# Reading a nanobody interface, edit by edit

A helical tyrosine, offering both an aromatic ring and hydrogen-bonding groups, stands out in this site on a polymerase nucleotidyl transferase domain-containing protein from Actinomycetes. The site also holds a stretch of hydrophobic side chains and several acidic ones. What should a nanobody present to such a surface?

Target sequence: MTIDFDTLMPQLRALCEKYDVVELSVFGSVARGSDGPDSDVDLLYLLKPDTQIGLEFFGFQEELEDLLGRKVDVVPKKYLHWFIRDAVLAEAKDLHVAA

Starting nanobody: QVQLQESGGGLVQAGGSLRLSCAASGSISSIHLMGWYRQAPGKLRELVAAIFRNGLPVYADSVKGRFTISRDNAKNTVYLQMNSLKAEDTAVYYCNAQIYYPDGKLEYWGQGTQVTVSS

Folding the sequences together gives this model.
Amino acid sequence: MTIDFDTLMPQLRALCEKYDVVELSVFGSVARGSDGPDSDVDLLYLLKPDTQIGLEFFGFQEELEDLLGRKVDVVPKKYLHWFIRDAVLAEAKDLHVAA
Amino acid sequence: QVQLQESGGGLVQAGGSLRLSCAASGSISSIHLMGWYRQAPGKLRELVAAIFRNGLPVYADSVKGRFTISRDNAKNTVYLQMNSLKAEDTAVYYCNAQIYYPDGKLEYWGQGTQVTVSS
Repeated sequence: MTIDFDTLMPQLRALCEKYDVVELSVFGSVARGSDGPDSDVDLLYLLKPDTQIGLEFFGFQEELEDLLGRKVDVVPKKYLHWFIRDAVLAEAKDLHVAA
Repeated sequence: QVQLQESGGGLVQAGGSLRLSCAASGSISSIHLMGWYRQAPGKLRELVAAIFRNGLPVYADSVKGRFTISRDNAKNTVYLQMNSLKAEDTAVYYCNAQIYYPDGKLEYWGQGTQVTVSS
């Protein structure tokens, strides 16, 4: 395990609040605990309803990469085919869920 | 922008195998999700399999254990190995590619390749 999400949680939560991300989950090799030090971090996200963030989203990805020290791959939960979404959620681990 | 070229379709006997390929070309950012849908005459288009660029595959229940999806990110190519083919697998198979951003997605479709399974 190469990322200590518990230690990074305050900064992760602040980034999610800054960019109106109401759900953030990790999936793929990091969620399975099979990642190497160079593996991308696969993240599934959901934005607050009615959020109109376009190019500013690249800022969220960049800040996540700076925080995690790894490249990140961000996938929108909203636009996945339902069957694919269910398959991802079956292995995903929640990092942030807004109240 | 992105063009998808399928190959590998054709006529095969029941119990046989085919391998489909789909190569993406054009002005490409990294493609988040590639996969295959199929449509038989008189039926709705349905998901067959998809694979994220991280390698996570997703399969429809009807093909689990018989079909294997894989991708080569360096070539922007997705493959579908179809084994133990059945008559109900007869359809036009369409390659699909998706690039995500926060308020939408860009989605691309191939022209389709016919797969016909005879008894």

The structures and binding effects here are all model predictions, and experiments might show something different. Residues are numbered sequentially along each chain, without an antibody numbering scheme.

At the start, the binder's CDR3 loop meets that tyrosine, target Y79, while CDR2 covers target L80, F83, I84 and V88 and reaches target D42 and D73. Edited residues always belong to the binder, and each candidate is built from and compared with the best design so far.

## F52Y and P102V

F52 in CDR2 rests on target L80, I84 and V88, and P102 in CDR3 on target I53 and F57. What happens when the first gains a hydroxyl and the second becomes valine?

Prediction: Computed binding goes down, and no reliable pose emerges. The hydroxyl may suit its oily surroundings poorly, or the loop may miss proline's rigidity.

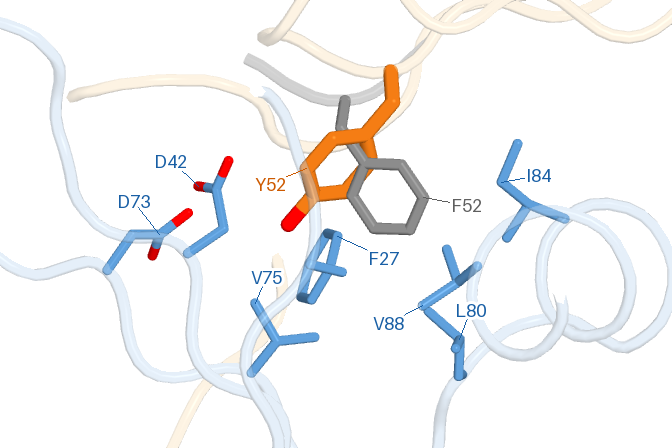
F52Y, with the old side chain gray, the new one orange, and target residues, including L80, I84 and V88, blue. Throughout, dashed lines are the polar contacts of just the one model drawn; the text follows the consensus of the predictions, so the two can differ.

## D103I and K105E

In CDR3, D103 makes a backbone hydrogen bond to target Y79, and K105 leans on the same tyrosine. How does removing one charge and reversing the other play out?

Prediction: The candidate is inferior by the score, and its placement is uncertain. Branched isoleucine might disturb the backbone geometry, though the charge changes could equally be responsible.

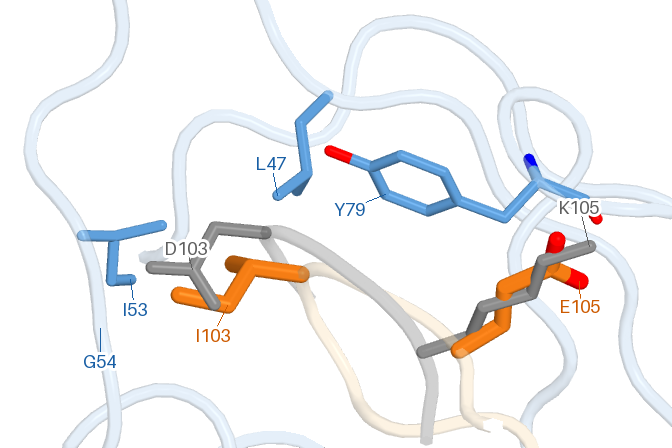
D103I and K105E with target L47, I53, G54 and Y79.

## L33T, G104F and K105N

L33 in CDR1 grazes target I84, while G104 brushes target Y79 and K105 lies against it. Is there room for a new ring if the leucine and lysine shrink?

Prediction: The predicted effect is negative. With no dependable pose, the cause stays open, but glycine may permit a turn that phenylalanine resists.

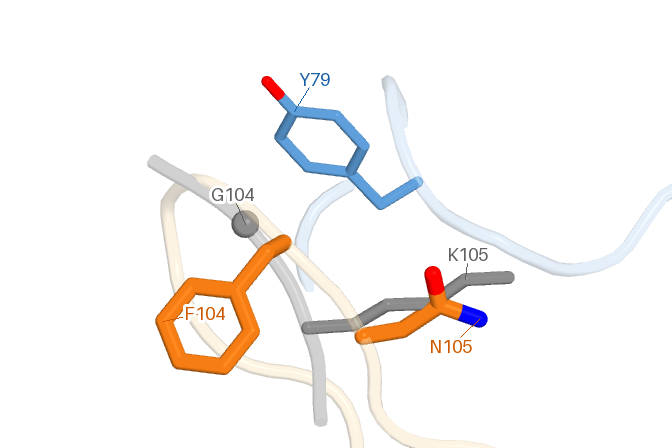
K105N and G104F beside target Y79.

## L56M and P102Y

L56 in CDR2 contacts target F27 and E91, and P102 sits against target I53 and F57. What do a flexible methionine and a broad tyrosine bring?

Prediction: Computed binding goes up, and both edits are carried forward. M56 keeps leucine's partners and adds target V88. Y102 lies across target G54, L55, F57 and F58 and makes a backbone hydrogen bond to target Y45. Fuller coverage of hydrophobic surface is the likely reason, though neither edit can claim the credit alone.

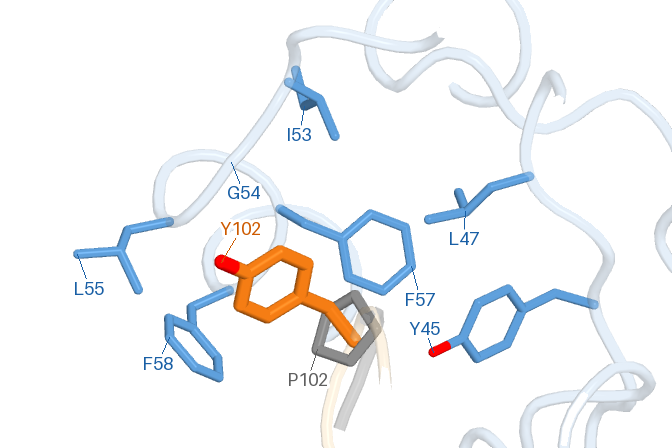
P102Y among target residues including Y45, L55, F57 and F58.

## F52Y, Y102P and G104L

F52 covers target L80, I84 and V88, Y102 holds the contacts just described, and G104 skims target Y79. What if proline returns alongside an added hydroxyl and a leucine?

Prediction: These edits are predicted to destabilize the complex greatly, leaving no trustworthy pose. Losing the ring at 102 plausibly compounds trouble at 52 or 104.

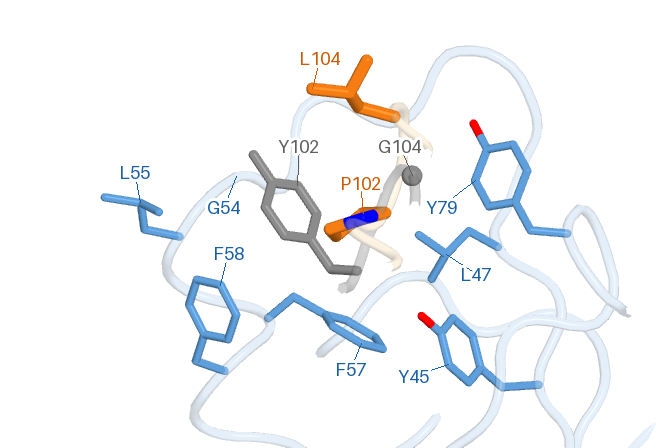
Y102P and G104L with target residues including Y45, F57 and Y79.

## H32Y, R53Y and M56E

H32 in CDR1 lightly touches target D73 and V74. In CDR2, R53 forms a salt bridge with target D73, and M56 meets target F27, V88 and E91. Can tyrosines and a glutamate take over?

Prediction: Computed binding drops steeply, and the binder cannot be placed with confidence. Removing the salt bridge and putting an acid near target E91 are both plausible costs.

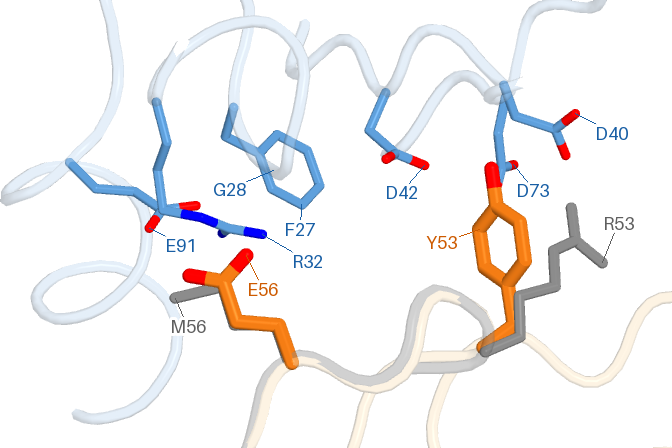
M56E and R53Y, laid onto the earlier design's pose, near target F27, D42, D73 and E91.

## K105V

In the best design so far, K105 hydrogen-bonds to the backbone of target Y79. How does a compact, nonpolar valine fare?

Prediction: The predicted effect is strongly negative, with no convincing pose. Valine's side chain cannot donate a hydrogen bond and has much less reach, either of which may matter.

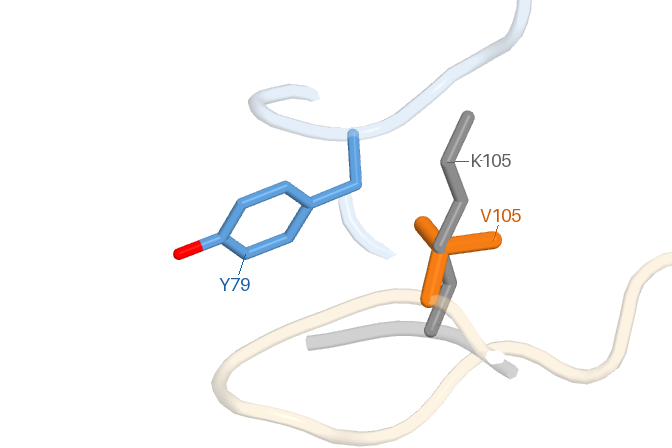
K105V next to target Y79.

## H32E

H32 makes only glancing contact with target D73 and V74. What follows from placing a glutamate there?

Prediction: This candidate is superior by the score and becomes the best design so far. E32 settles against target V75, but also brings its negative charge close to target D73. The packing may outweigh the repulsion, perhaps softened by binder R53, yet the contacts do not fully explain the gain.

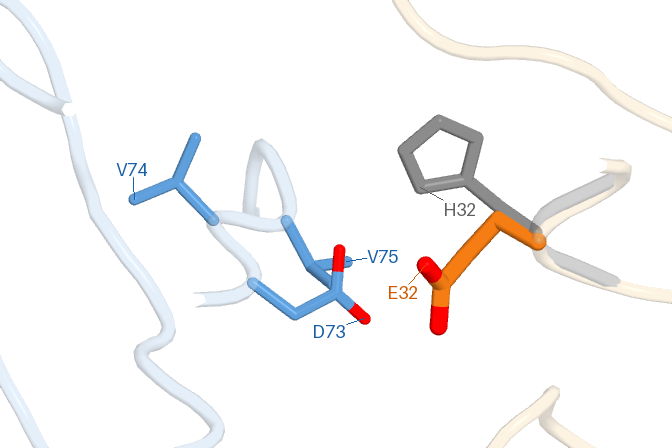
H32E with target D73, V74 and V75.

## N54Y and K105F

N54 in CDR2 touches and hydrogen-bonds to target D42, while K105 now rests against target Y79. Would aromatic rings serve these positions?

Prediction: Computed binding falls a long way, and the pose is unresolved. Tyrosine may be too large to reproduce asparagine's close polar contact, and phenylalanine gives up lysine's charge and flexibility.

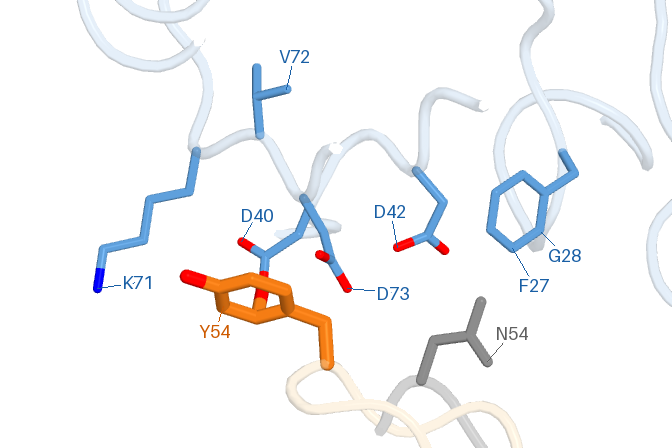
N54Y near target residues including F27, D42 and D73.

## L33Q, D103Q and G104E

L33 just reaches target I84, and G104 just reaches target Y79. D103 now has a salt bridge with target K78, plus backbone and side-chain hydrogen bonds to target Y79. Can the negative charge move one position along, with glutamines at 33 and 103?

Prediction: The result is far inferior by the score and has no reliable pose. The shifted acid may miss target K78, and replacing glycine may distort the loop.

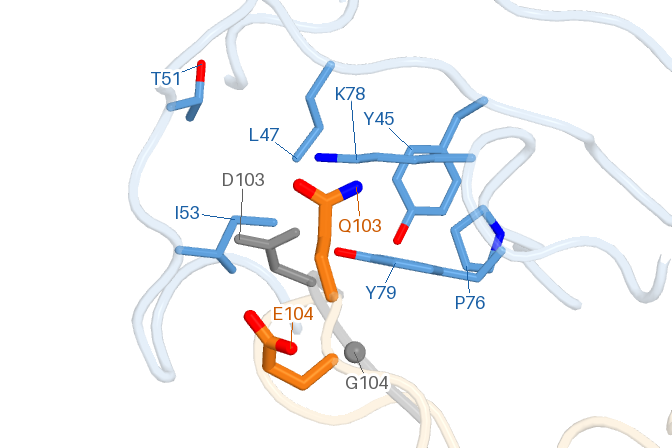
D103Q and G104E with target residues including P76, K78 and Y79.

## K105V with E32 in place

With E32 in the binder, K105 lies against target Y79 without the earlier hydrogen bond. What does valine do in this setting?

Prediction: Computed binding goes down. V105 still contacts target Y79, but the binder's framework residue L47 loses its contact with target H81, suggesting a shift in seating. The penalty is smaller than before, so an edit's cost appears to depend on its background.

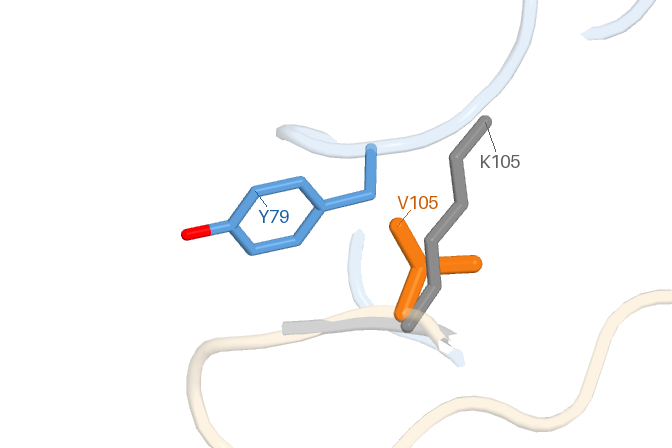
K105V alongside target Y79.

## M56K and D103Y

M56 lies on target F27, V88 and E91, and D103 bonds with target K78 and Y79. What about a lysine near that glutamate and a tyrosine near that tyrosine?

Prediction: The pair is predicted to destabilize the complex severely, and no firm pose is found. Lysine's charge may sit badly by target F27 and V88, while Y103 cannot keep the salt bridge.

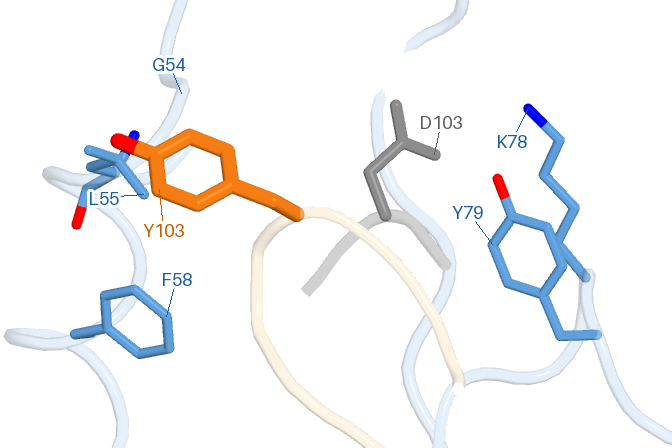
D103Y, laid onto the earlier design's pose, with target residues including K78 and Y79.

## Y102F

Y102 covers target G54, L55, F57 and F58 and has a backbone hydrogen bond to target Y45. What changes if only its hydroxyl is removed?

Prediction: The predicted effect is negative. F102 keeps target G54 and F57 but loses the other packing and the hydrogen bond. Since that bond involves backbone, the hydroxyl may help indirectly, by positioning the residue.

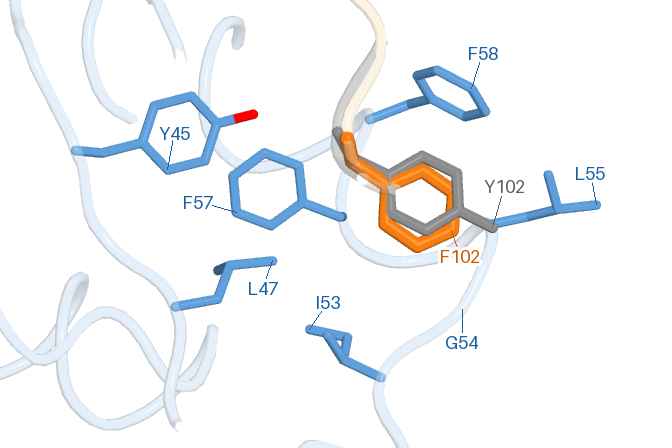
Y102F with target residues including Y45, G54, L55, F57 and F58.

## Y59L, Q98E and L106E

Y59 in CDR2 grazes target F83. In CDR3, Q98 brushes target Y79, and L106 has no lasting target contact. Do such peripheral positions matter?

Prediction: Together the edits are predicted to stabilize the complex, and all are kept. L59 still only grazes target F83, and neither glutamate holds a steady contact, but binder F52 gains packing against target F27. The loops may settle differently, as the edited residues' own contacts do not explain the result.

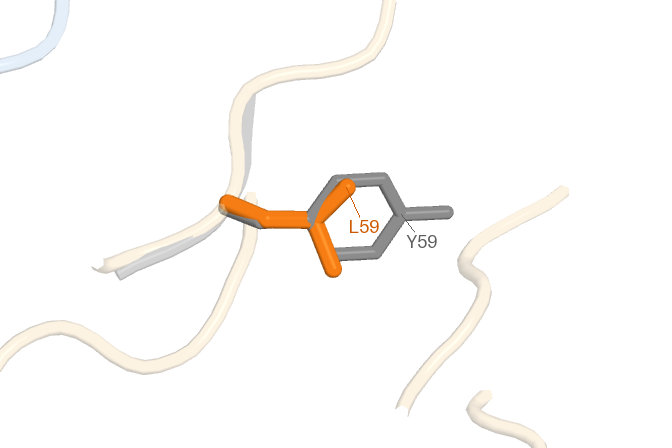
Y59L, with no target residue close enough to be drawn.

## E32N and Y100V

E32 touches target V75 near the like-charged target D73, and Y100 in CDR3 spans target P76, Y79 and L80. What comes of neutralizing the acid while trading the ring for valine?

Prediction: Computed binding goes down sharply, with no credible pose. Valine probably cannot fill the ring's space, although E32N may share the blame.

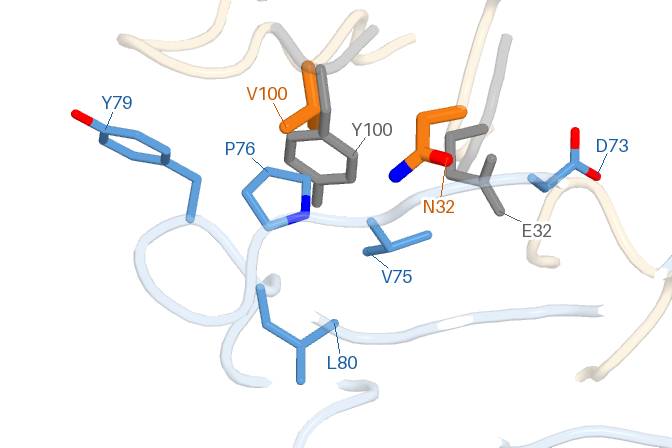
Y100V and E32N with target D73, V75, P76, Y79 and L80.

## L33D, M56G and G104M

L33 now presses on target I84, M56 on target F27, V88 and E91, and G104 remains at the edge of target Y79. Can hydrophobic bulk move from the first two positions to the third?

Prediction: By the score this candidate is much inferior, and its pose is in doubt. An acid beside target I84 and a gap at 56 could each undermine packing, and the loop again loses its glycine.

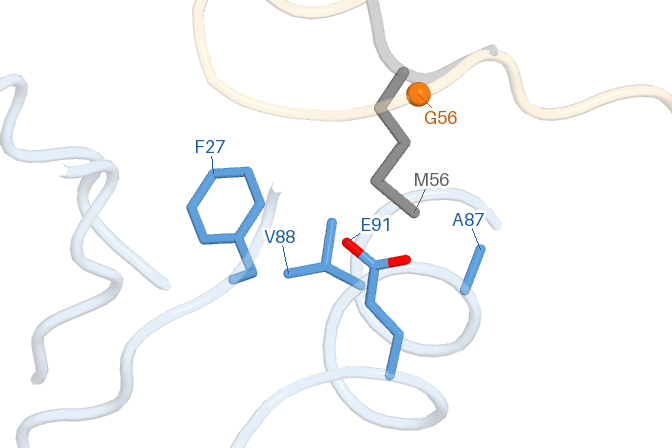
M56G, laid onto the earlier design's pose, with target F27, A87, V88 and E91.

## Y100I and K105Y

Y100 contacts target P76, Y79 and L80, and K105 again hydrogen-bonds to the backbone of target Y79. What if the tyrosine sits at 105, with isoleucine at 100?

Prediction: The predicted effect is large and negative. I100 retains only target P76, while Y105 lies against target Y79 without the hydrogen bond. Binder Y102 gains target F58 but loses target L47 and F57. The pattern suggests that CDR3 shifts as its supports change.

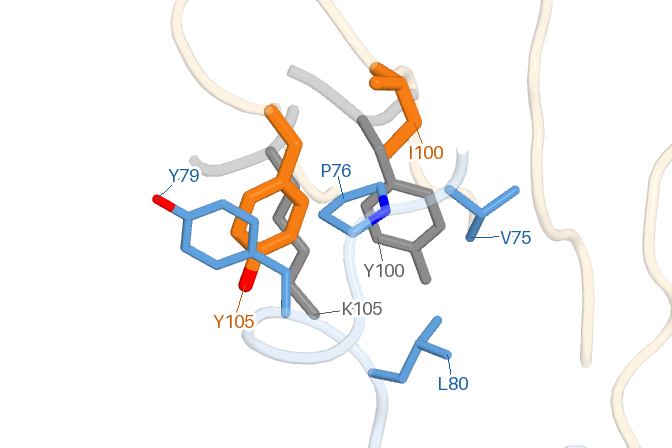
I100 and Y105, from edits Y100I and K105Y, with target V75, P76, Y79 and L80.

## A50Y and Y100K

A50 in CDR2 sits against target I84, and Y100 against target P76, Y79 and L80. How does the site receive a much larger residue at 50 and a positive charge at 100?

Prediction: Computed binding falls heavily, and no dependable pose remains. Tyrosine may crowd target I84, and lysine is probably a poor substitute for a ring on a largely nonpolar patch.

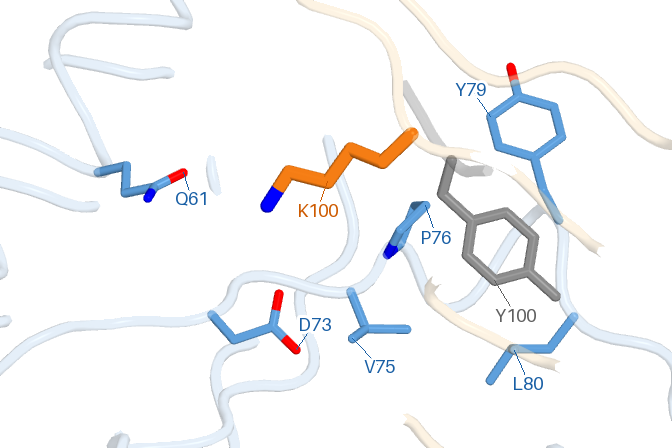
Y100K, laid onto the earlier design's pose, with target residues including P76, Y79 and L80.

## The resulting design

The best design overall carries H32E, L56M, Y59L, Q98E, P102Y and L106E. It is far superior to the start by the score, and its interface is predicted with confidence.

Final sequence: QVQLQESGGGLVQAGGSLRLSCAASGSISSIELMGWYRQAPGKLRELVAAIFRNGMPVLADSVKGRFTISRDNAKNTVYLQMNSLKAEDTAVYYCNAEIYYYDGKEEYWGQGTQVTVSS

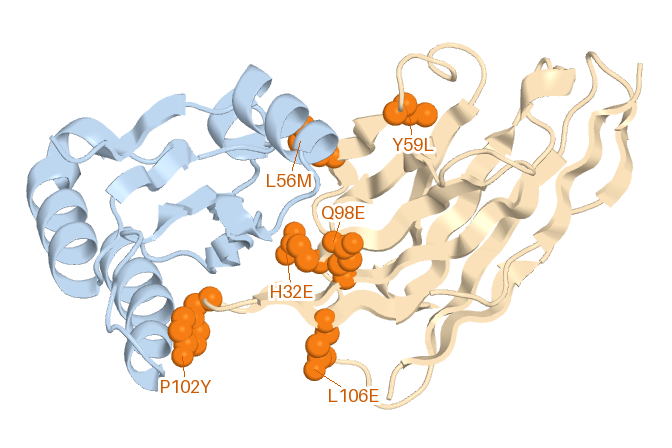
The whole final complex, with the target pale blue, the binder pale orange and side chains that differ from the start as orange spheres.

## What does this target want from a binder?

The predictions favor a hydrophobic center. Binder L33, L47, A50, F52 and V58 gather around target I84, and M56 extends the cover over target F27 and V88. Tyrosines are favored at binder 100, against target P76, Y79 and L80, and at 102, against target G54 and F57, where even phenylalanine is inferior.

Around that center, the predictions favor specific polar partners: binder R53 for target D73, binder N54 for target D42, and binder D103 and K105 for target Y79, with glycine between them. Glutamate is preferred to histidine at 32 despite the neighboring acid, while binder L59, E98 and E106 are supported only as a group.

The predictions argue against charging or shrinking position 56, making 33 polar, enlarging 50 or 104, adding a hydroxyl at 52, removing the ring at 100, or replacing the polar partners. Most of these cautions come from combined edits, so the clearest preferences are those tested alone: glutamate over histidine at 32, tyrosine over phenylalanine at 102, and lysine over valine at 105.